# Side-chain replacements in a minibinder against a DUF192 protein

A loop phenylalanine, met by side chains from the binder's first and third helices, marks this site on the DUF192 domain-containing protein from Candidatus Hadarchaeia. The target sequence may represent one domain of the protein, and the binder has 64 residues. All structures and binding effects here are computed, not measured, and may be mistaken.

Target: MGPRFPGKWKLIDSTTGTVIARRVGLADGFGSRFRGLMLRKRFPRGEALFFDFKKPGRNSVHMFFVRFPIDLLYLDSSFRVVEVRSYLRPWQLHRSRVVSRYLVELPAGTVSRLGVGLGHKIRLEKRF

Starting binder: MTDRERFIREARASLDRNFDDPEFLRELDEMAREDREAGKGSIPTIEQLREMLEALREAERARQ

Each round makes replacements in the running best and is compared with it. Replacements are carried forward only where stated.

## Helix 1 and the binder's long loop

Round 1 tests Asp3→Glu + Phe7→Leu in helix 1. Asp3 forms a salt bridge with target Arg67, and Phe7 lies against target Leu39, Phe65 and Arg67. Computed binding is about unchanged. Glu3 keeps the salt bridge and adds packing against Arg67, which may offset Leu7 no longer reaching Phe65.

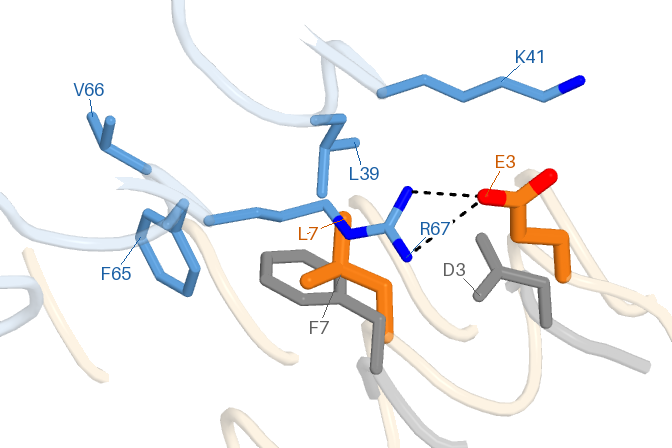
Asp3→Glu + Phe7→Leu near target Leu39, Phe65 and Arg67, with old side chains gray, new ones orange and target residues blue. In every panel, a dashed line is a polar contact in that particular model; a bond that most other predictions lack is treated as absent in the text.

Round 2 combines Leu28→Arg + Ser42→Met. Leu28, in helix 2, contacts target Phe64 and Leu93, while Ser42, in the loop, only grazes target Arg33, Phe34 and His62. The pair comes out ahead in the prediction and becomes the running best. Arg28 retains Leu93, Met42 rests on target Phe30, Arg33 and Phe34, and binder Lys40 gains a hydrogen bond to the backbone of target Lys55. Methionine plausibly covers an aromatic patch beyond serine's reach, although this round cannot divide the credit.

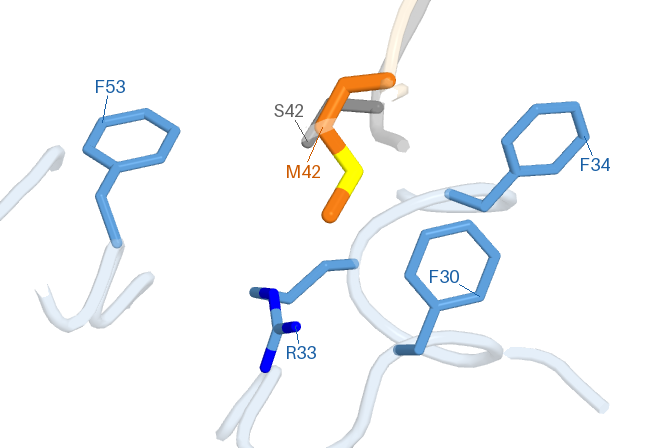
Ser42→Met beside target Phe30, Arg33 and Phe34.

Round 3 makes Asp20→Ser at a helix 1 position with no lasting target contact. The variant is predicted to bind better, and Ser20 is carried forward. Serine also stays clear of the target, so contacts do not explain the gain.

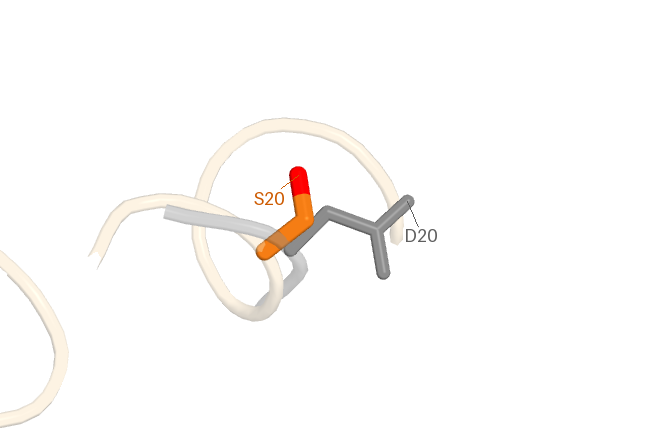
Asp20→Ser, with no target residue near enough to draw.

## Around target Phe65

Round 4 introduces Phe7→Leu + Met52→Phe. Phe7 touches target Leu39, Phe65 and Arg67, and Met52, in helix 3, touches target Met38 and Phe65. Computed binding goes down. Leu7 again loses Phe65, while Phe52 adds Leu39. Since Leu7 is tolerated alongside Glu3, the rigid ring at 52 may fit poorly, but it is not tested alone.

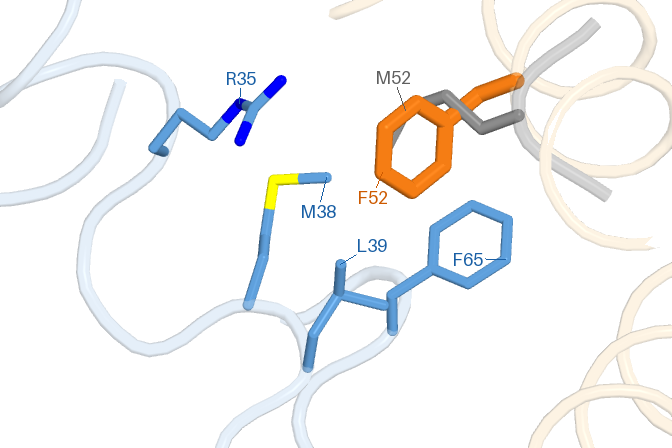
Met52→Phe among target Met38, Leu39 and Phe65.

In round 5, Phe7→Tyr + Ala11→Val alters two helix 1 residues that both meet target Phe65. The combination is predicted to be harmful. Val11 keeps that contact, but Tyr7 trades it for a hydrogen bond to the Phe65 backbone, and binder Leu53 loses it. The added hydroxyl and branched bulk may disturb a close nonpolar fit.

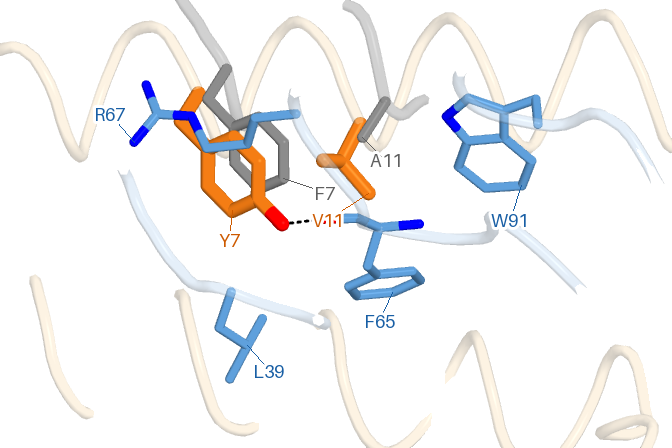
Phe7→Tyr + Ala11→Val with target Leu39, Phe65, Arg67 and Trp91.

Round 6 tries Ile43→Val + Leu53→Ile. Loop residue Ile43 sits against target Ser60, and Leu53 against target Phe65. By the model, this variant is far less likely to bind. Val43 hardly reaches the target, while Ile53 still meets Phe65. Lost reach in the loop or branching near the helix backbone could be responsible, conservative as both replacements look.

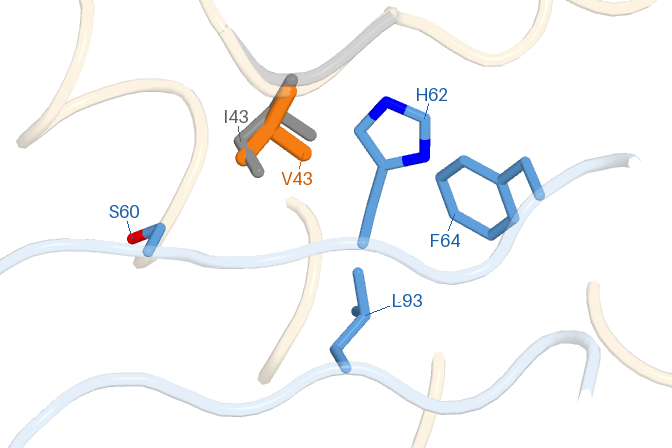
Ile43→Val near target Ser60, His62, Phe64 and Leu93.

## Helix 2 and the target strands

Round 7 applies Met31→Gln + Glu34→Asp. Met31 lies along target Leu93, His94 and Arg95, and Glu34 forms a salt bridge with Arg95. Computed binding drops sharply. Asp34 preserves the bridge, while Gln31 loses His94 and hydrogen-bonds to target Ser60. Burying a polar amide may cost more than that bond returns, or the shorter acid may pair less comfortably.

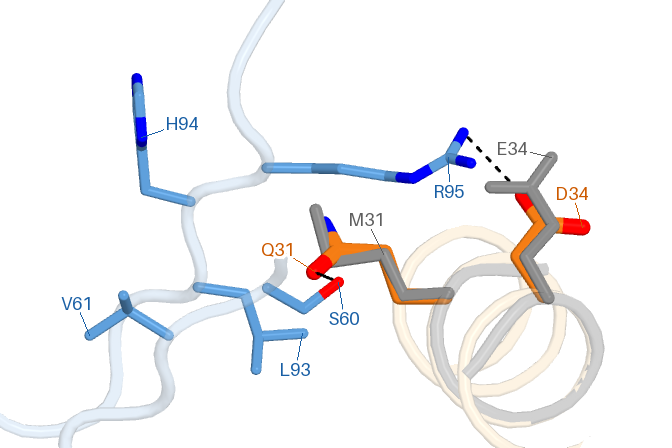
Met31→Gln + Glu34→Asp facing target Ser60, Leu93, His94 and Arg95.

Round 8 pairs Phe24→Tyr + Leu56→Gly. Phe24 contacts target Phe64 and Leu93, and Leu56 contacts target Leu39 and Phe65. The design falls far behind in the prediction. All of that packing disappears, leaving Tyr24 with a hydrogen bond to the backbone of target Trp91. Reduced hydrophobic burial is a likely cause, and glycine may also loosen helix 3.

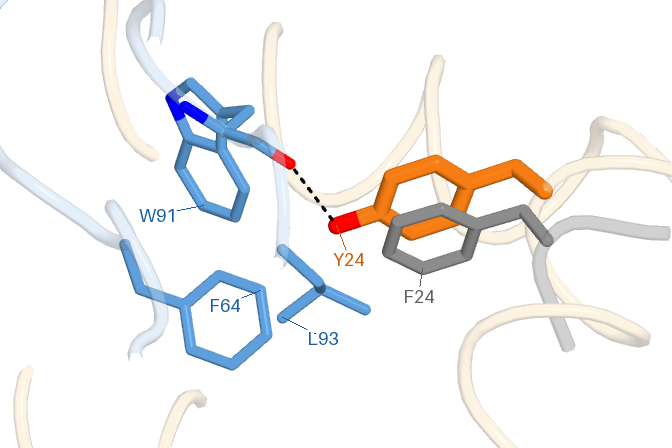
Phe24→Tyr beside target Phe64, Trp91 and Leu93.

Round 9, Arg28→Leu, restores the starting residue where arginine touches target Leu93. It is predicted to bind worse. Leu28 regains target Phe64, but binder Phe24 loses Leu93 and binder Met31 loses target His94. Arg28 therefore appears useful in its own right, perhaps by letting its neighbours settle against the strand.

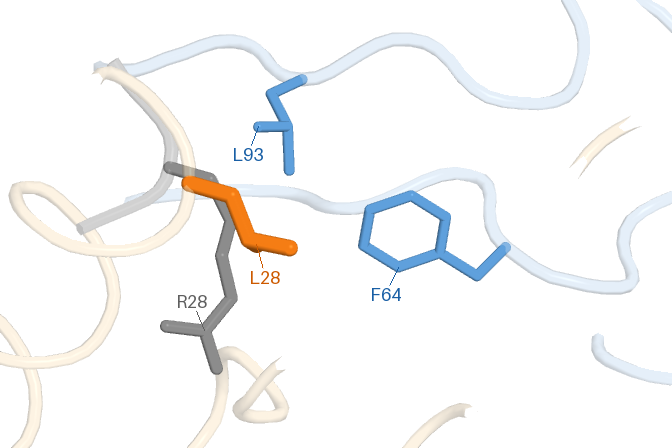
Arg28→Leu with target Phe64 and Leu93.

## The aromatic surface and its rim

Round 10 makes Phe7→Glu + Phe24→Met, replacing the ring on target Leu39, Phe65 and Arg67 and the ring on target Phe64 and Leu93. The pair is predicted to be very harmful. Glu7 instead forms a salt bridge with target Lys41, Met24 has no stable contact, and binder Asp3 loses its bridge to Arg67. A new charge pair seems a poor substitute for the aromatic packing.

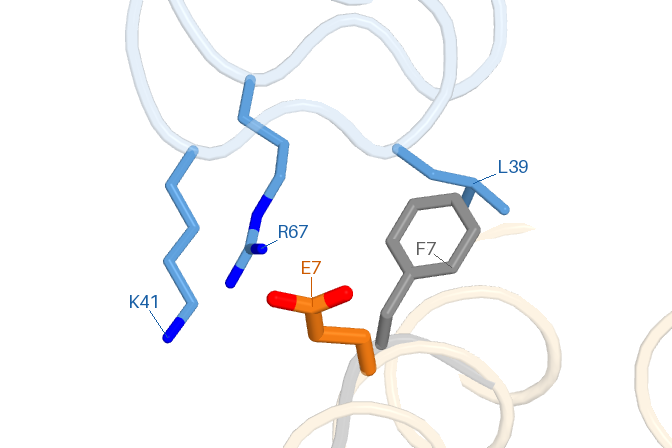
Phe7→Glu near target Leu39, Lys41 and Arg67, with the old binder overlaid on the new pose.

Round 11 reverses a charge with Arg57→Glu, at a helix 3 position that does not engage the target. The replacement is predicted to be harmless, with no clear gain. Glu57 is equally unengaged, which probably explains the tolerance.

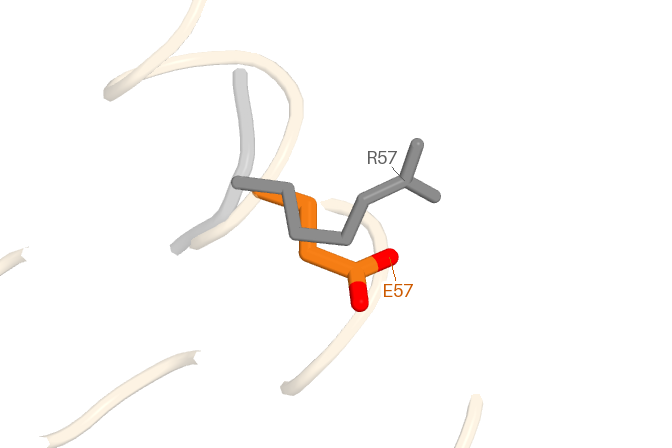
Arg57→Glu, with no target residue within drawing range.

Round 12 tests Ala11→Phe + Leu56→Val. Both original residues touch target Phe65, and Leu56 also touches target Leu39. The variant comes out behind in the prediction. Phe11 reaches Phe65 and target Trp91, but Val56 loses Phe65, and binder Met42 and Pro44 leave target Phe34. Enlarging one side chain while shortening the other may shift how the binder sits.

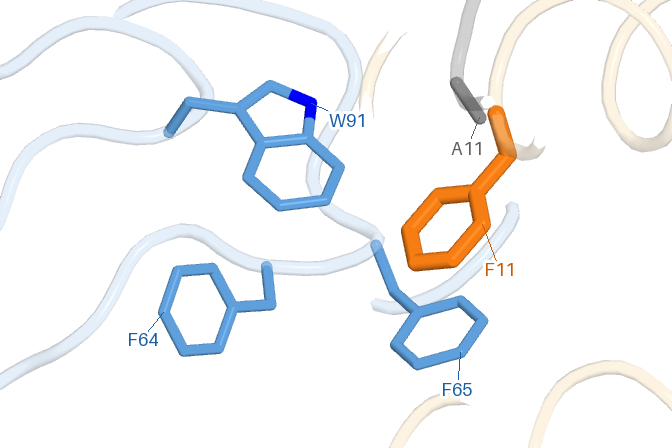
Ala11→Phe among target Phe64, Phe65 and Trp91.

In round 13, Glu27→Leu replaces a helix 2 residue that only brushes target Leu93. Computed binding stays about level. Leu27 now rests on Leu93, but binder Lys40 loses its hydrogen bond to target Lys55, so the effects may cancel.

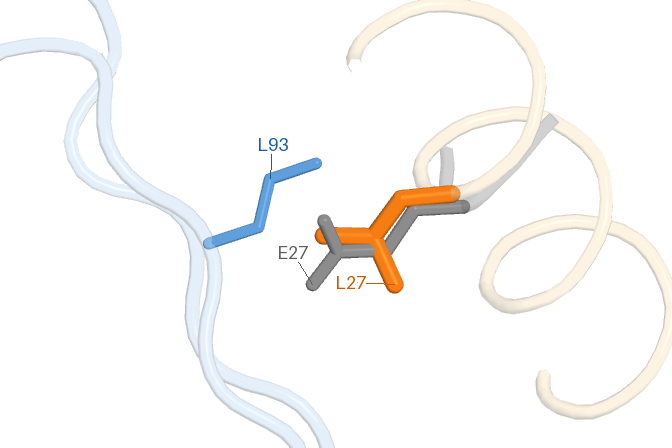
Glu27→Leu next to target Leu93.

## The target loops at Phe64 and Trp91

Round 14 makes Leu49→Met where helix 3 meets target Phe64 and Phe65. The variant is predicted to bind much worse. Met49 keeps both partners, and elsewhere binder Lys40 loses its bond to target Lys55 while binder Ser14 gains one to target Trp91. These contacts do not readily explain so large a drop, though leucine's branched shape may fit the rings better.

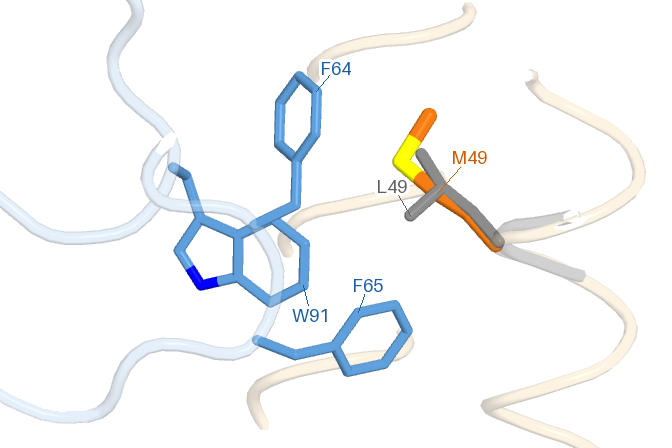
Leu49→Met with target Phe64, Phe65 and Trp91.

Round 15 introduces Phe19→Asn in helix 1, where the ring makes only marginal contact with target Phe64. Computed binding goes up, and this design becomes the running best. Asn19 itself has no persistent contact, but binder Ala11 now touches target Trp91 and binder Asn18 hydrogen-bonds to its backbone, while binder Met42 loses target Phe34. Removing the ring may let helix 1 settle closer to Trp91.

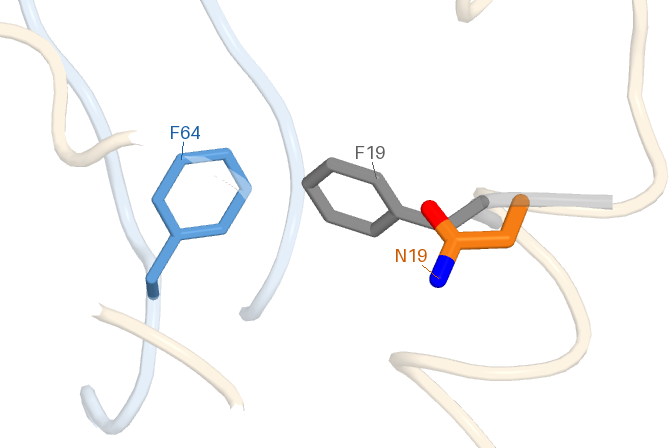
Phe19→Asn near target Phe64.

Round 16, Leu49→Ala, shortens the side chain lying on target Phe64 and Phe65. By the model, the result is less likely to bind. Ala49 reaches only Phe64, and binder Leu15 loses target Trp91. Alanine probably underfills the space. Together with the methionine result, this suggests that both size and shape matter here.

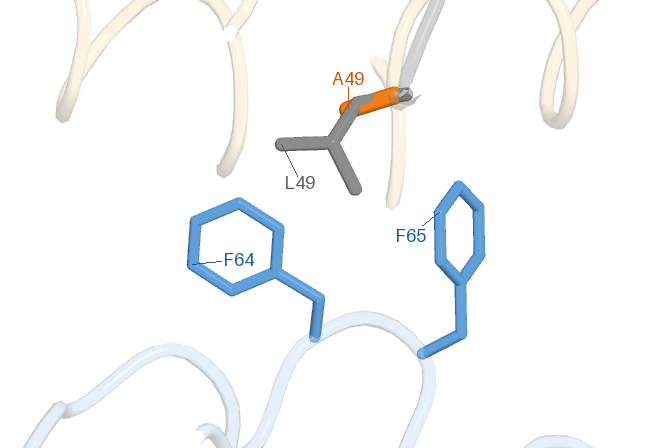
Leu49→Ala facing target Phe64 and Phe65.

Round 17 tries Ser14→Val at a helix 1 contact with target Trp91. Computed binding falls steeply. Val14 still touches the tryptophan, but binder Asn18 loses its hydrogen bond to that residue's backbone. A branched side chain may be too bulky for this close approach.

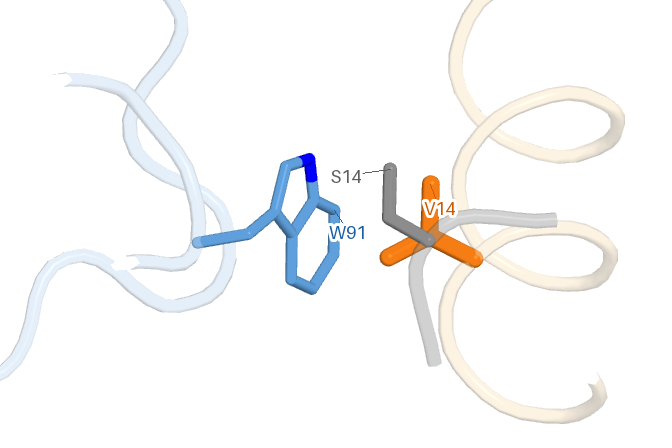
Ser14→Val beside target Trp91.

Round 18 makes Phe7→Ser, removing the ring that spans target Leu39, Phe65 and Arg67. The replacement is predicted to be strongly harmful. Ser7 retains only Arg67, and target Trp91 loses both its contact with binder Ala11 and its hydrogen bond with binder Asn18. A large nonpolar residue at 7 probably helps to position much of helix 1.

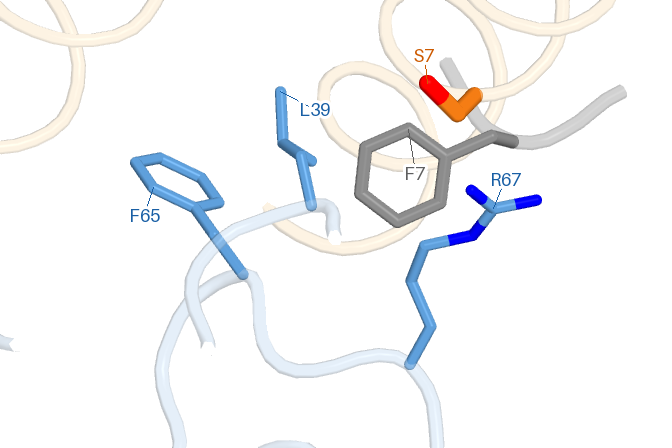
Phe7→Ser with target Leu39, Phe65 and Arg67.

## The whole interface

The best design overall comes from round 15 and carries Phe19→Asn + Asp20→Ser + Leu28→Arg + Ser42→Met. It is predicted to bind far better than the start, and its interface is modelled with confidence.

Final binder: MTDRERFIREARASLDRNNSDPEFLRERDEMAREDREAGKGMIPTIEQLREMLEALREAERARQ

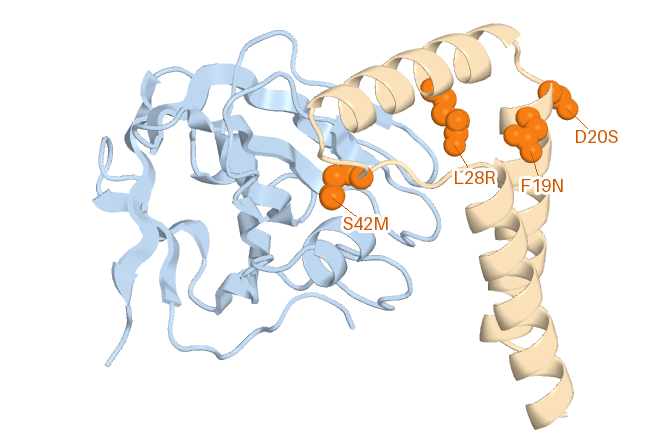
The final complex, with the target pale blue, the binder pale orange and side chains that differ from the start as orange spheres.

The predictions favor a closely fitted nonpolar surface over target Leu39, Phe64, Phe65 and Leu93, supplied by binder Phe7, Phe24, Leu49, Met52, Leu53 and Leu56. Single replacements support a large hydrophobic residue at 7 and leucine at 49, while evidence for the others comes from pairs. Near target Trp91, the favored binder residues are small, Ser14 and probably Ala11, with Asn18 bonding to the target backbone.

Along the target strands, the favored set is binder Arg28, Met31 and Ile43, with Met42 nearby on target Arg33, although only Arg28 is tested alone. Binder Asp3 and Glu34 supply acids for target Arg67 and Arg95, and neutral polar residues at binder positions 19 and 20 appear to help indirectly.

The predictions argue against shrinking the hydrophobic side chains around target Phe65 too far, crowding target Trp91, or exchanging nonpolar packing for a new hydrogen bond or salt bridge.